The target was a bacterial HIT domain-containing protein.

Target sequence: MSFSLHPTLKKDCIELGQLELCRVLLMNDSQFPWLILVPKRENITEIHQLSTTDQQQLIRESSFIAEKLAGLFQADKMNIAALGNMVPQLHIHHVVRYKTDKA

Starting minibinder, 75 residues: NEEEKIEMIKELLVQVRKSIAELEELYGDTEEVRSLERTVEKLVDLHEGGKINSTQKIEGFFAVDAIVNVKKASQ

All structures and effects on binding described here were computed, and none was measured.

The first candidate, L43V, was predicted to be harmful relative to the starting design, which remained the baseline. Leu43, in the binder's second helix, rested against target Leu16, whereas the shorter valine scarcely reached it. Binder Lys42 gained a hydrogen bond to the backbone of target Glu15, but the third helix lost contacts with target Leu16, Trp34 and Leu35. The longer leucine probably helped seat the binder.

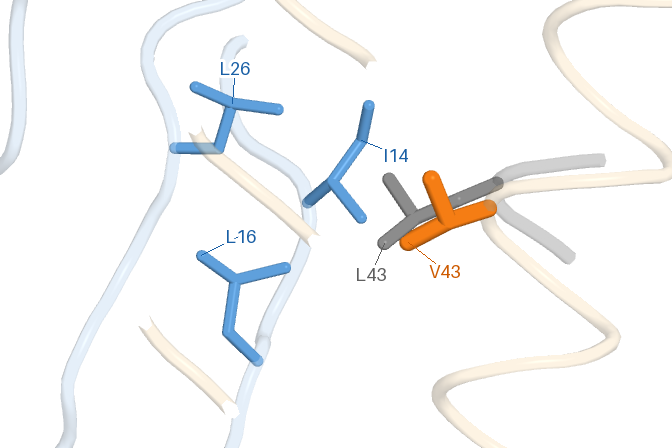
L43V is shown with the old side chain in gray, the new one in orange, and target Ile14, Leu16 and Leu26 in blue. Dashes in these pictures mark polar contacts in a single prediction; the text goes by what most predictions agree on, which may be fewer bonds.

E59T, in the third helix, was strongly favored by the calculation and became the baseline. The glutamate had lain against target Leu26, Pro33, Trp34, Leu35 and Phe73 and hydrogen-bonded to the Trp34 backbone. Threonine retained only Leu26, Leu35 and Phe73, so removing a charge from this nonpolar patch apparently outweighed the lost bond. Binder Met8 also gained contact with target Leu72, binder Asn53 formed a hydrogen bond to the backbone of target Ser30, and binder Thr55 shifted from target Phe73 to Pro33.

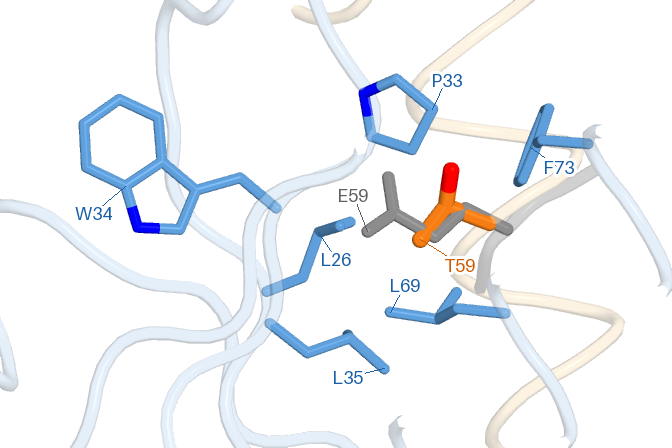
E59T is shown with target Leu26, Pro33, Trp34, Leu35, Leu69 and Phe73.

The third-helix combination G60N/A63Q/I67V was computed to be highly unfavorable. In the baseline, binder Gly60 had grazed target Leu16 and Leu26, binder Ala63 had met target Leu35, and binder Ile67 had covered target Leu16, Gly17 and Val24. The candidate could not be placed reliably on the target. Larger polar groups at positions 60 and 63 may have prevented a close approach, although no replacement was isolated.

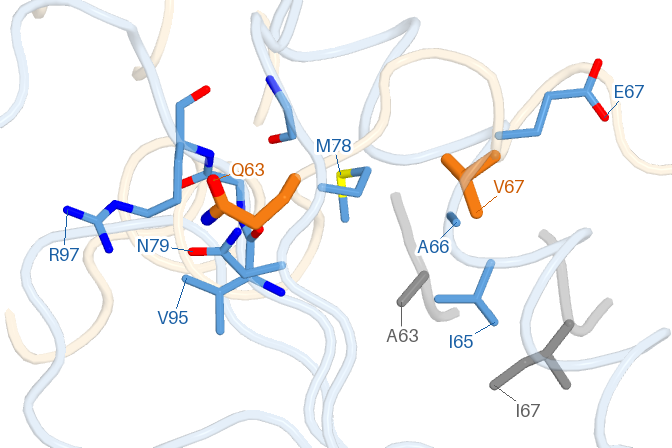
I67V and A63Q are laid onto the baseline pose, with the target residues drawn including Ile65, Met78 and Val95.

F62Y was predicted to be harmless, but offered no advantage and was not retained. On the third helix, tyrosine contacted target Lys68 and Leu72 just as phenylalanine had. The shared ring presumably supplied the packing, with little contribution from the hydroxyl.

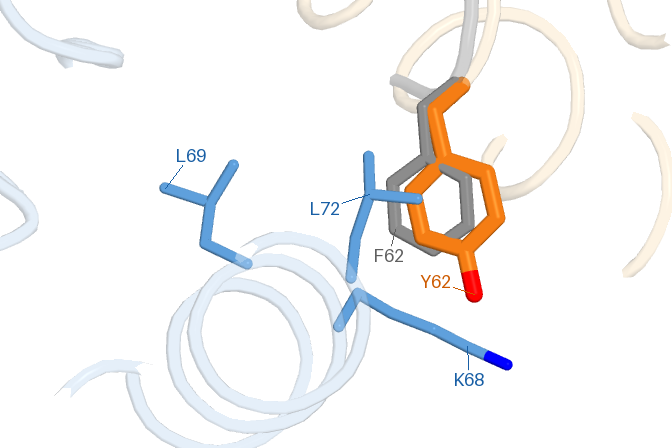
F62Y is shown beside target Lys68, Leu69 and Leu72.

The calculation favored A66L, one turn further along that helix, and it was carried forward. Alanine had touched only target Phe64, whereas leucine also reached Lys68, and binder Phe62 gained contact with target Leu69. The larger side chain probably covered more nonpolar surface on this target helix, including the hydrocarbon portion of the lysine.

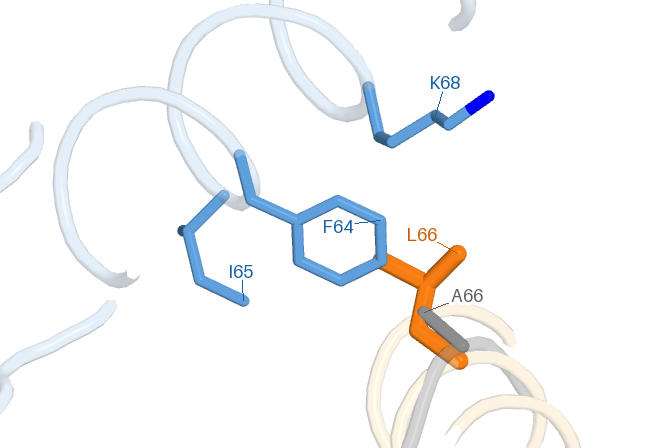
A66L is shown with target Phe64, Ile65 and Lys68.

G60I was predicted to be very harmful. Isoleucine turned the marginal contacts of this third-helix glycine with target Leu16 and Leu26 into direct packing, and binder Gln56 also reached target Leu26. However, binder Leu43 lost target Ile14 and binder Phe62 lost target Leu69. The branched side chain likely acted as a wedge where the helix needed to lie close to the target's strands.

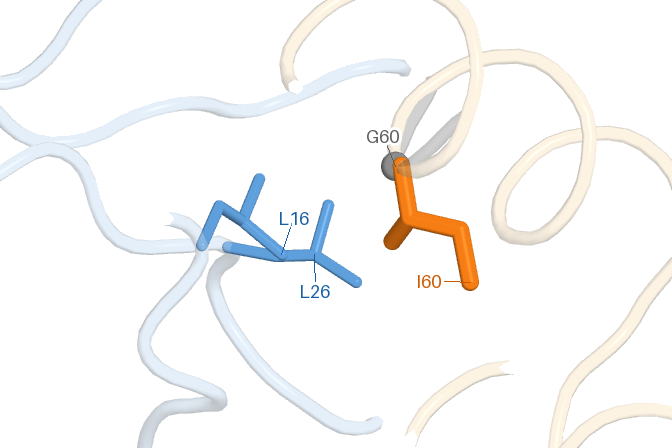
G60I is shown next to target Leu16 and Leu26.

Candidate I52Q/T55N/T59I was disfavored by the calculation. Binder loop residue 52 made only glancing contacts before and after. In the third helix, Asn55 met target Phe73 in place of Pro33, while Ile59 gave up target Leu26, kept Leu35 and Phe73, and added Pro33, Trp34 and Leu69. Binder Ile58 also reached target Leu72. These broader contacts did not explain the decline, which could not be assigned to one replacement.

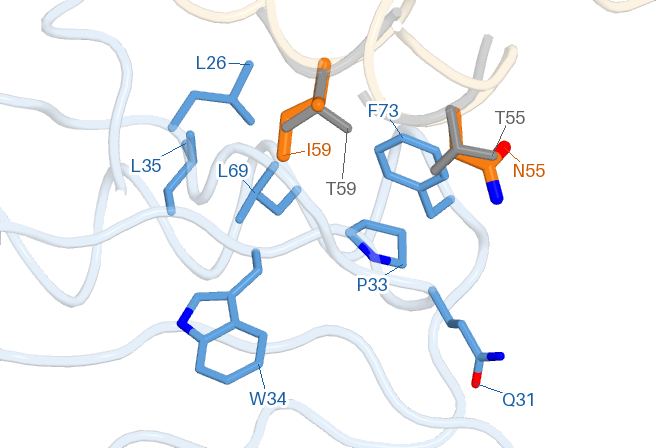
T59I and T55N are shown with target Leu26, Gln31, Pro33, Trp34, Leu35, Leu69 and Phe73.

I67S, toward the end of the third helix, was computed to be unfavorable. Isoleucine had lain across target Leu16, Gly17 and Val24, whereas serine touched Gly17 and Gln18. The small polar side chain thus gave up the aliphatic partners, suggesting that this part of the target's sheet needed hydrophobic cover.

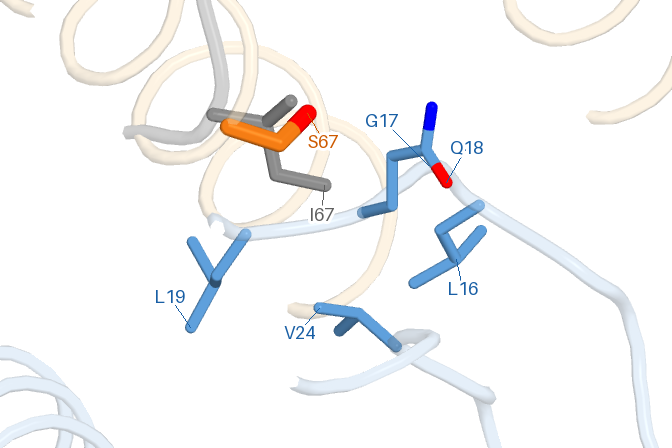
I67S is shown with target Leu16, Gly17, Gln18, Leu19 and Val24.

M8Y/L43Y/A63F, which put an aromatic residue in each helix, was strongly disfavored by the calculation. Binder Tyr8 only brushed target Leu72, against which methionine had packed. Binder Tyr43 added target Leu26 to Ile14 and Leu16, and binder Phe63 extended beyond target Leu35 to Ile65, Lys68 and Leu69. Although binder Ile58 gained target Leu72, binder Phe62 lost target Lys68 and Leu69, and binder Val70 lost target Leu19. The combined bulk may have displaced well-fitted neighbors.

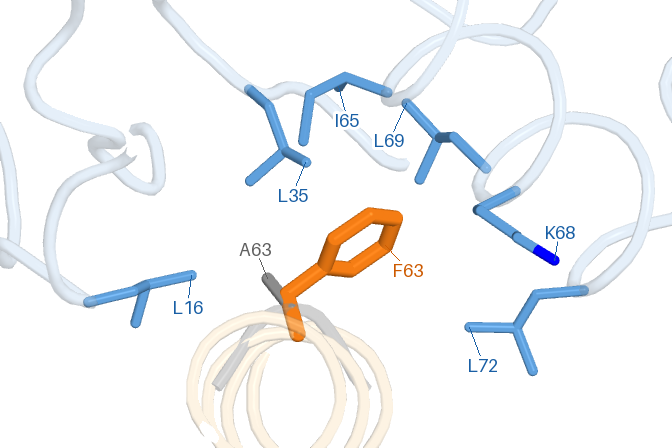
A63F is shown among target Leu16, Leu35, Ile65, Lys68, Leu69 and Leu72.

L36F/K51Y/N53L was predicted to be severely harmful. Binder Leu36, in the second helix, and Lys51, in the following loop, had only skirted target Leu16 and Asn28, respectively, while binder Asn53 had hydrogen-bonded to the backbone of target Ser30. No dependable binding arrangement was modelled for the candidate, so the cause remained unresolved.

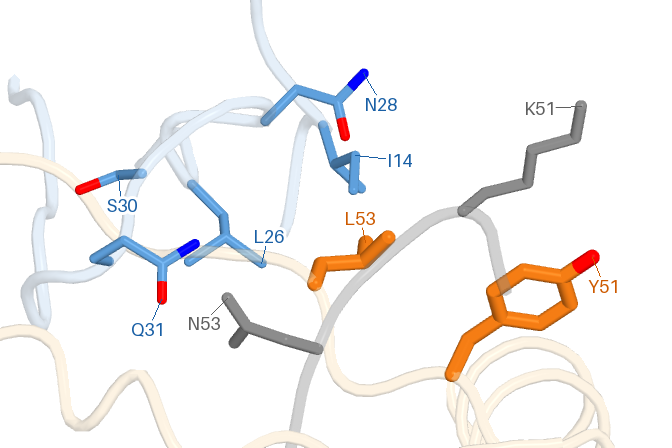
N53L and K51Y are laid onto the baseline pose near target Ile14, Leu26, Asn28, Ser30 and Gln31.

E7A/Y27M/K57T was predicted to be helpful, and all three replacements entered the baseline. Binder positions 7 and 27 lay in the first helix and position 57 in the third, and none made persistent contact with the target before or after. The contacts therefore offered no explanation. An indirect effect on the helical bundle was possible, but the gain could be credited only to the set.

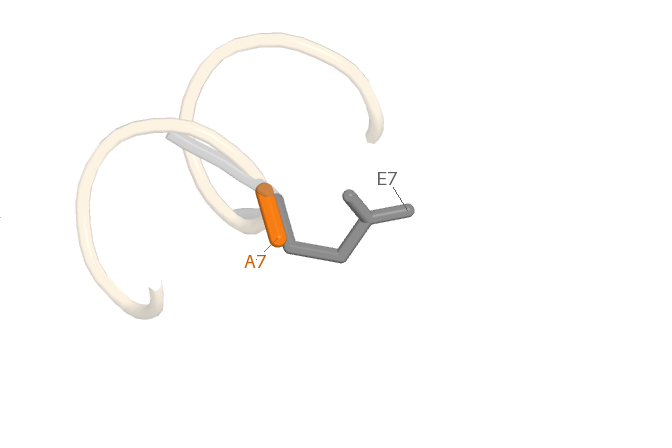
E7A is shown, with no target residue near enough to be drawn.

On its own, N53L was computed to be neutral and was not adopted. The binder's loop exchanged a hydrogen bond to the backbone of target Ser30 for packing against target Gln31, apparently an even trade. This replacement alone was therefore insufficient to account for the large penalty of L36F/K51Y/N53L.

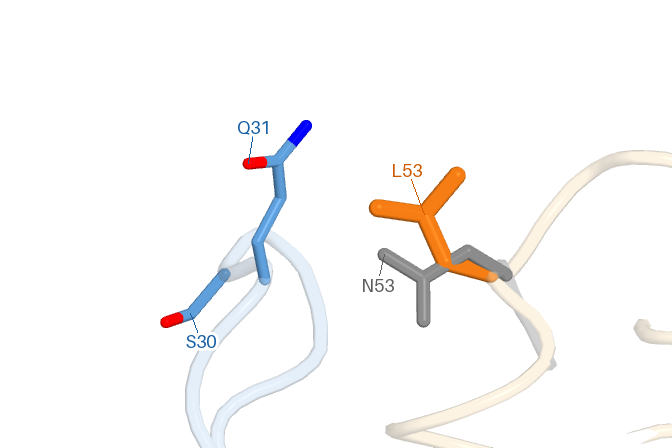
N53L is shown beside target Ser30 and Gln31.

The calculation neither favored nor disfavored G60S, and glycine was kept. Serine rested against target Leu16, where glycine had made only faint contact with Leu16 and Leu26. Together with G60I, this suggested room for a small side chain but not a bulky one, even when its hydrophobicity matched the surface.

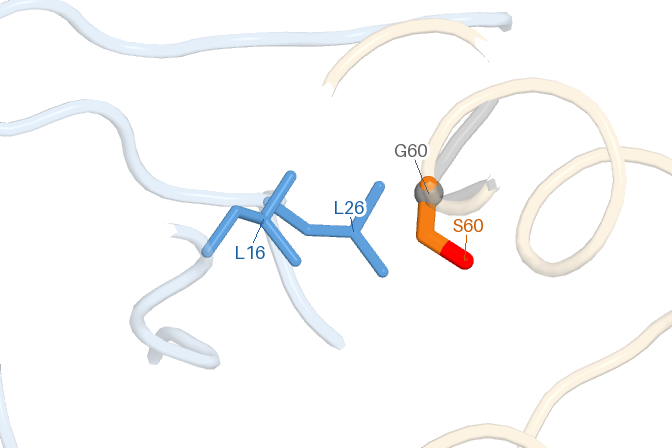
G60S is shown with target Leu16 and Leu26.

V16I/T59I/F62V was computed to be highly unfavorable. Binder residue 16, in the first helix, had no lasting target contact in either form. Binder Ile59 added target Pro33 to the threonine's partners, while binder Val62 kept target Leu72 but lost Lys68 and Leu69. Binder Met8 also left target Leu72, and binder Asn53 lost its bond to target Ser30. Removal of the aromatic ring was a plausible cause, but T59I had appeared in another disfavored combination and could also have contributed.

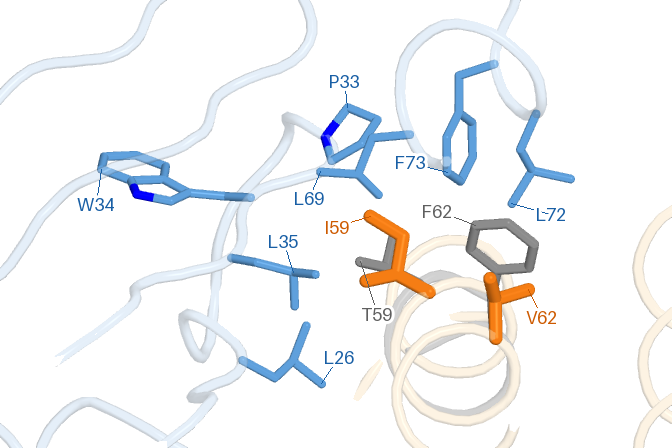
T59I and F62V are shown with target Leu26, Pro33, Trp34, Leu35, Leu69, Leu72 and Phe73.

A7K was predicted to be harmless, and the baseline was left unchanged. Neither alanine nor lysine at this first-helix position engaged the target consistently, which fitted the tolerance of a longer, positively charged side chain.

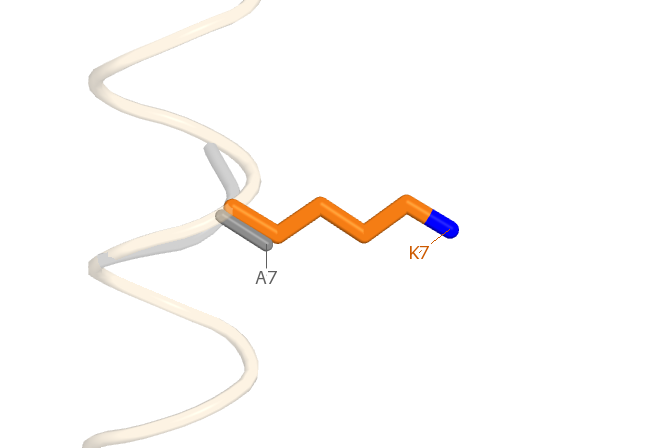
A7K is shown, with no target residue within drawing range.

The calculation strongly disfavored T55F/Q56W/F62W, all in the third helix. Binder Phe55 contacted target Phe73 instead of Pro33. Binder Trp56 lost the glutamine's hydrogen bond to the backbone of target Met27, lying instead along Asn28, Asp29 and Ser30 and bonding to the Ser30 backbone. Binder Trp62 kept target Lys68, Leu69 and Leu72, but binder Met8 lost target Leu72. The large rings may have fitted poorly around the target's loop and helix, although their effects were not separated.

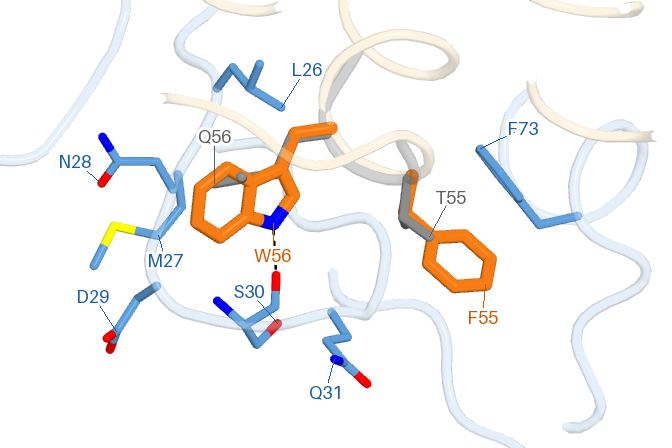
Q56W and T55F are shown with target Leu26 through Gln31 and Phe73.

T39I, in the second helix, was computed to be neutral and was not carried forward. Both threonine and isoleucine lay against target Leu16, so the greater hydrophobicity brought no new partner.

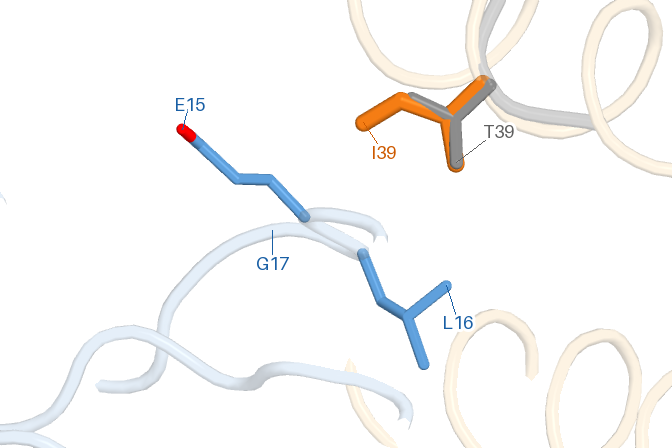
T39I is shown beside target Glu15, Leu16 and Gly17.

At the same position, T39P was predicted to be harmless, and threonine again stayed. Proline preserved the contact with target Leu16, although binder Val70 lost target Leu19. Because proline often destabilizes helices, this tolerance in modelled binding did not establish that the binder would fold equally well.

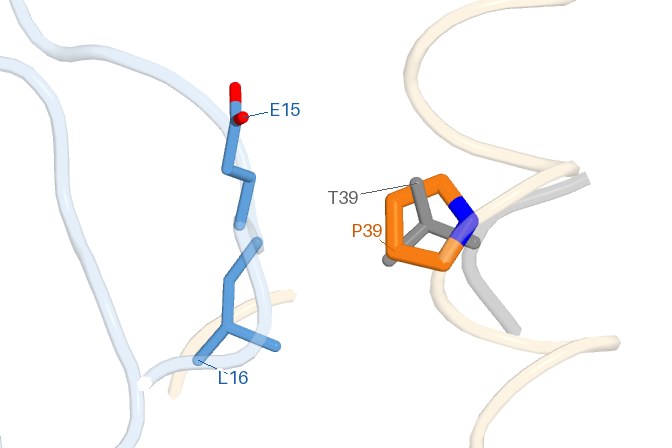
T39P is shown next to target Glu15 and Leu16.

The best design overall carried E7A/Y27M/K57T/E59T/A66L. It was strongly favored over the starting design by the calculation, and its interface was predicted with confidence.

Final sequence: NEEEKIAMIKELLVQVRKSIAELEELMGDTEEVRSLERTVEKLVDLHEGGKINSTQTITGFFAVDLIVNVKKASQ

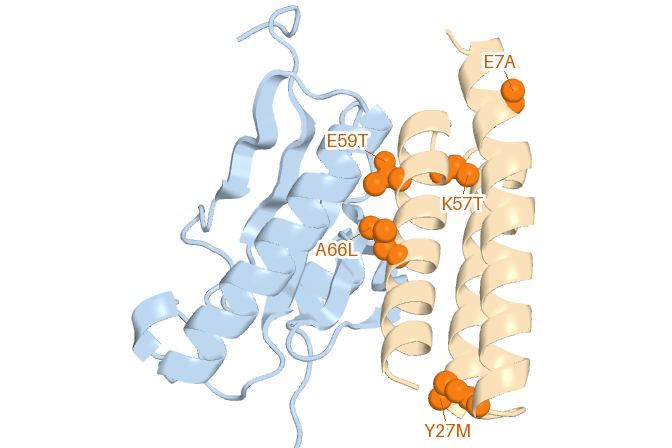
The final complex is shown with the target in pale blue, the binder in pale orange and the side chains that differ from the start as orange spheres.

Overall, the predictions favored a largely nonpolar third helix fitted closely against the target's strands and adjoining helix. Binder position 59 was served far better by small, uncharged threonine than by glutamate, facing target Leu26, Leu35 and Phe73. Phenylalanine or tyrosine at binder position 62 and leucine at 66 suited the target helix around Phe64, Lys68 and Leu72. Binder Ile67 and, from the second helix, Leu43 supplied the hydrophobic reach needed around target Leu16, while binder position 60 called for glycine or serine. The best design also retained Ala63 against target Leu35 and Gln56 bonded to the backbone of target Met27, although neither was varied alone. Binder positions 7, 39 and 53 tolerated the single replacements tried.

The predictions argued against an acidic side chain at binder position 59, bulk at 60, and shortening of 43 or 67. They also disfavored combinations that included isoleucine at 59, enlarged 63, or introduced several large aromatic residues at the interface. Added contacts did not by themselves improve predicted binding, particularly when neighboring residues lost their packing.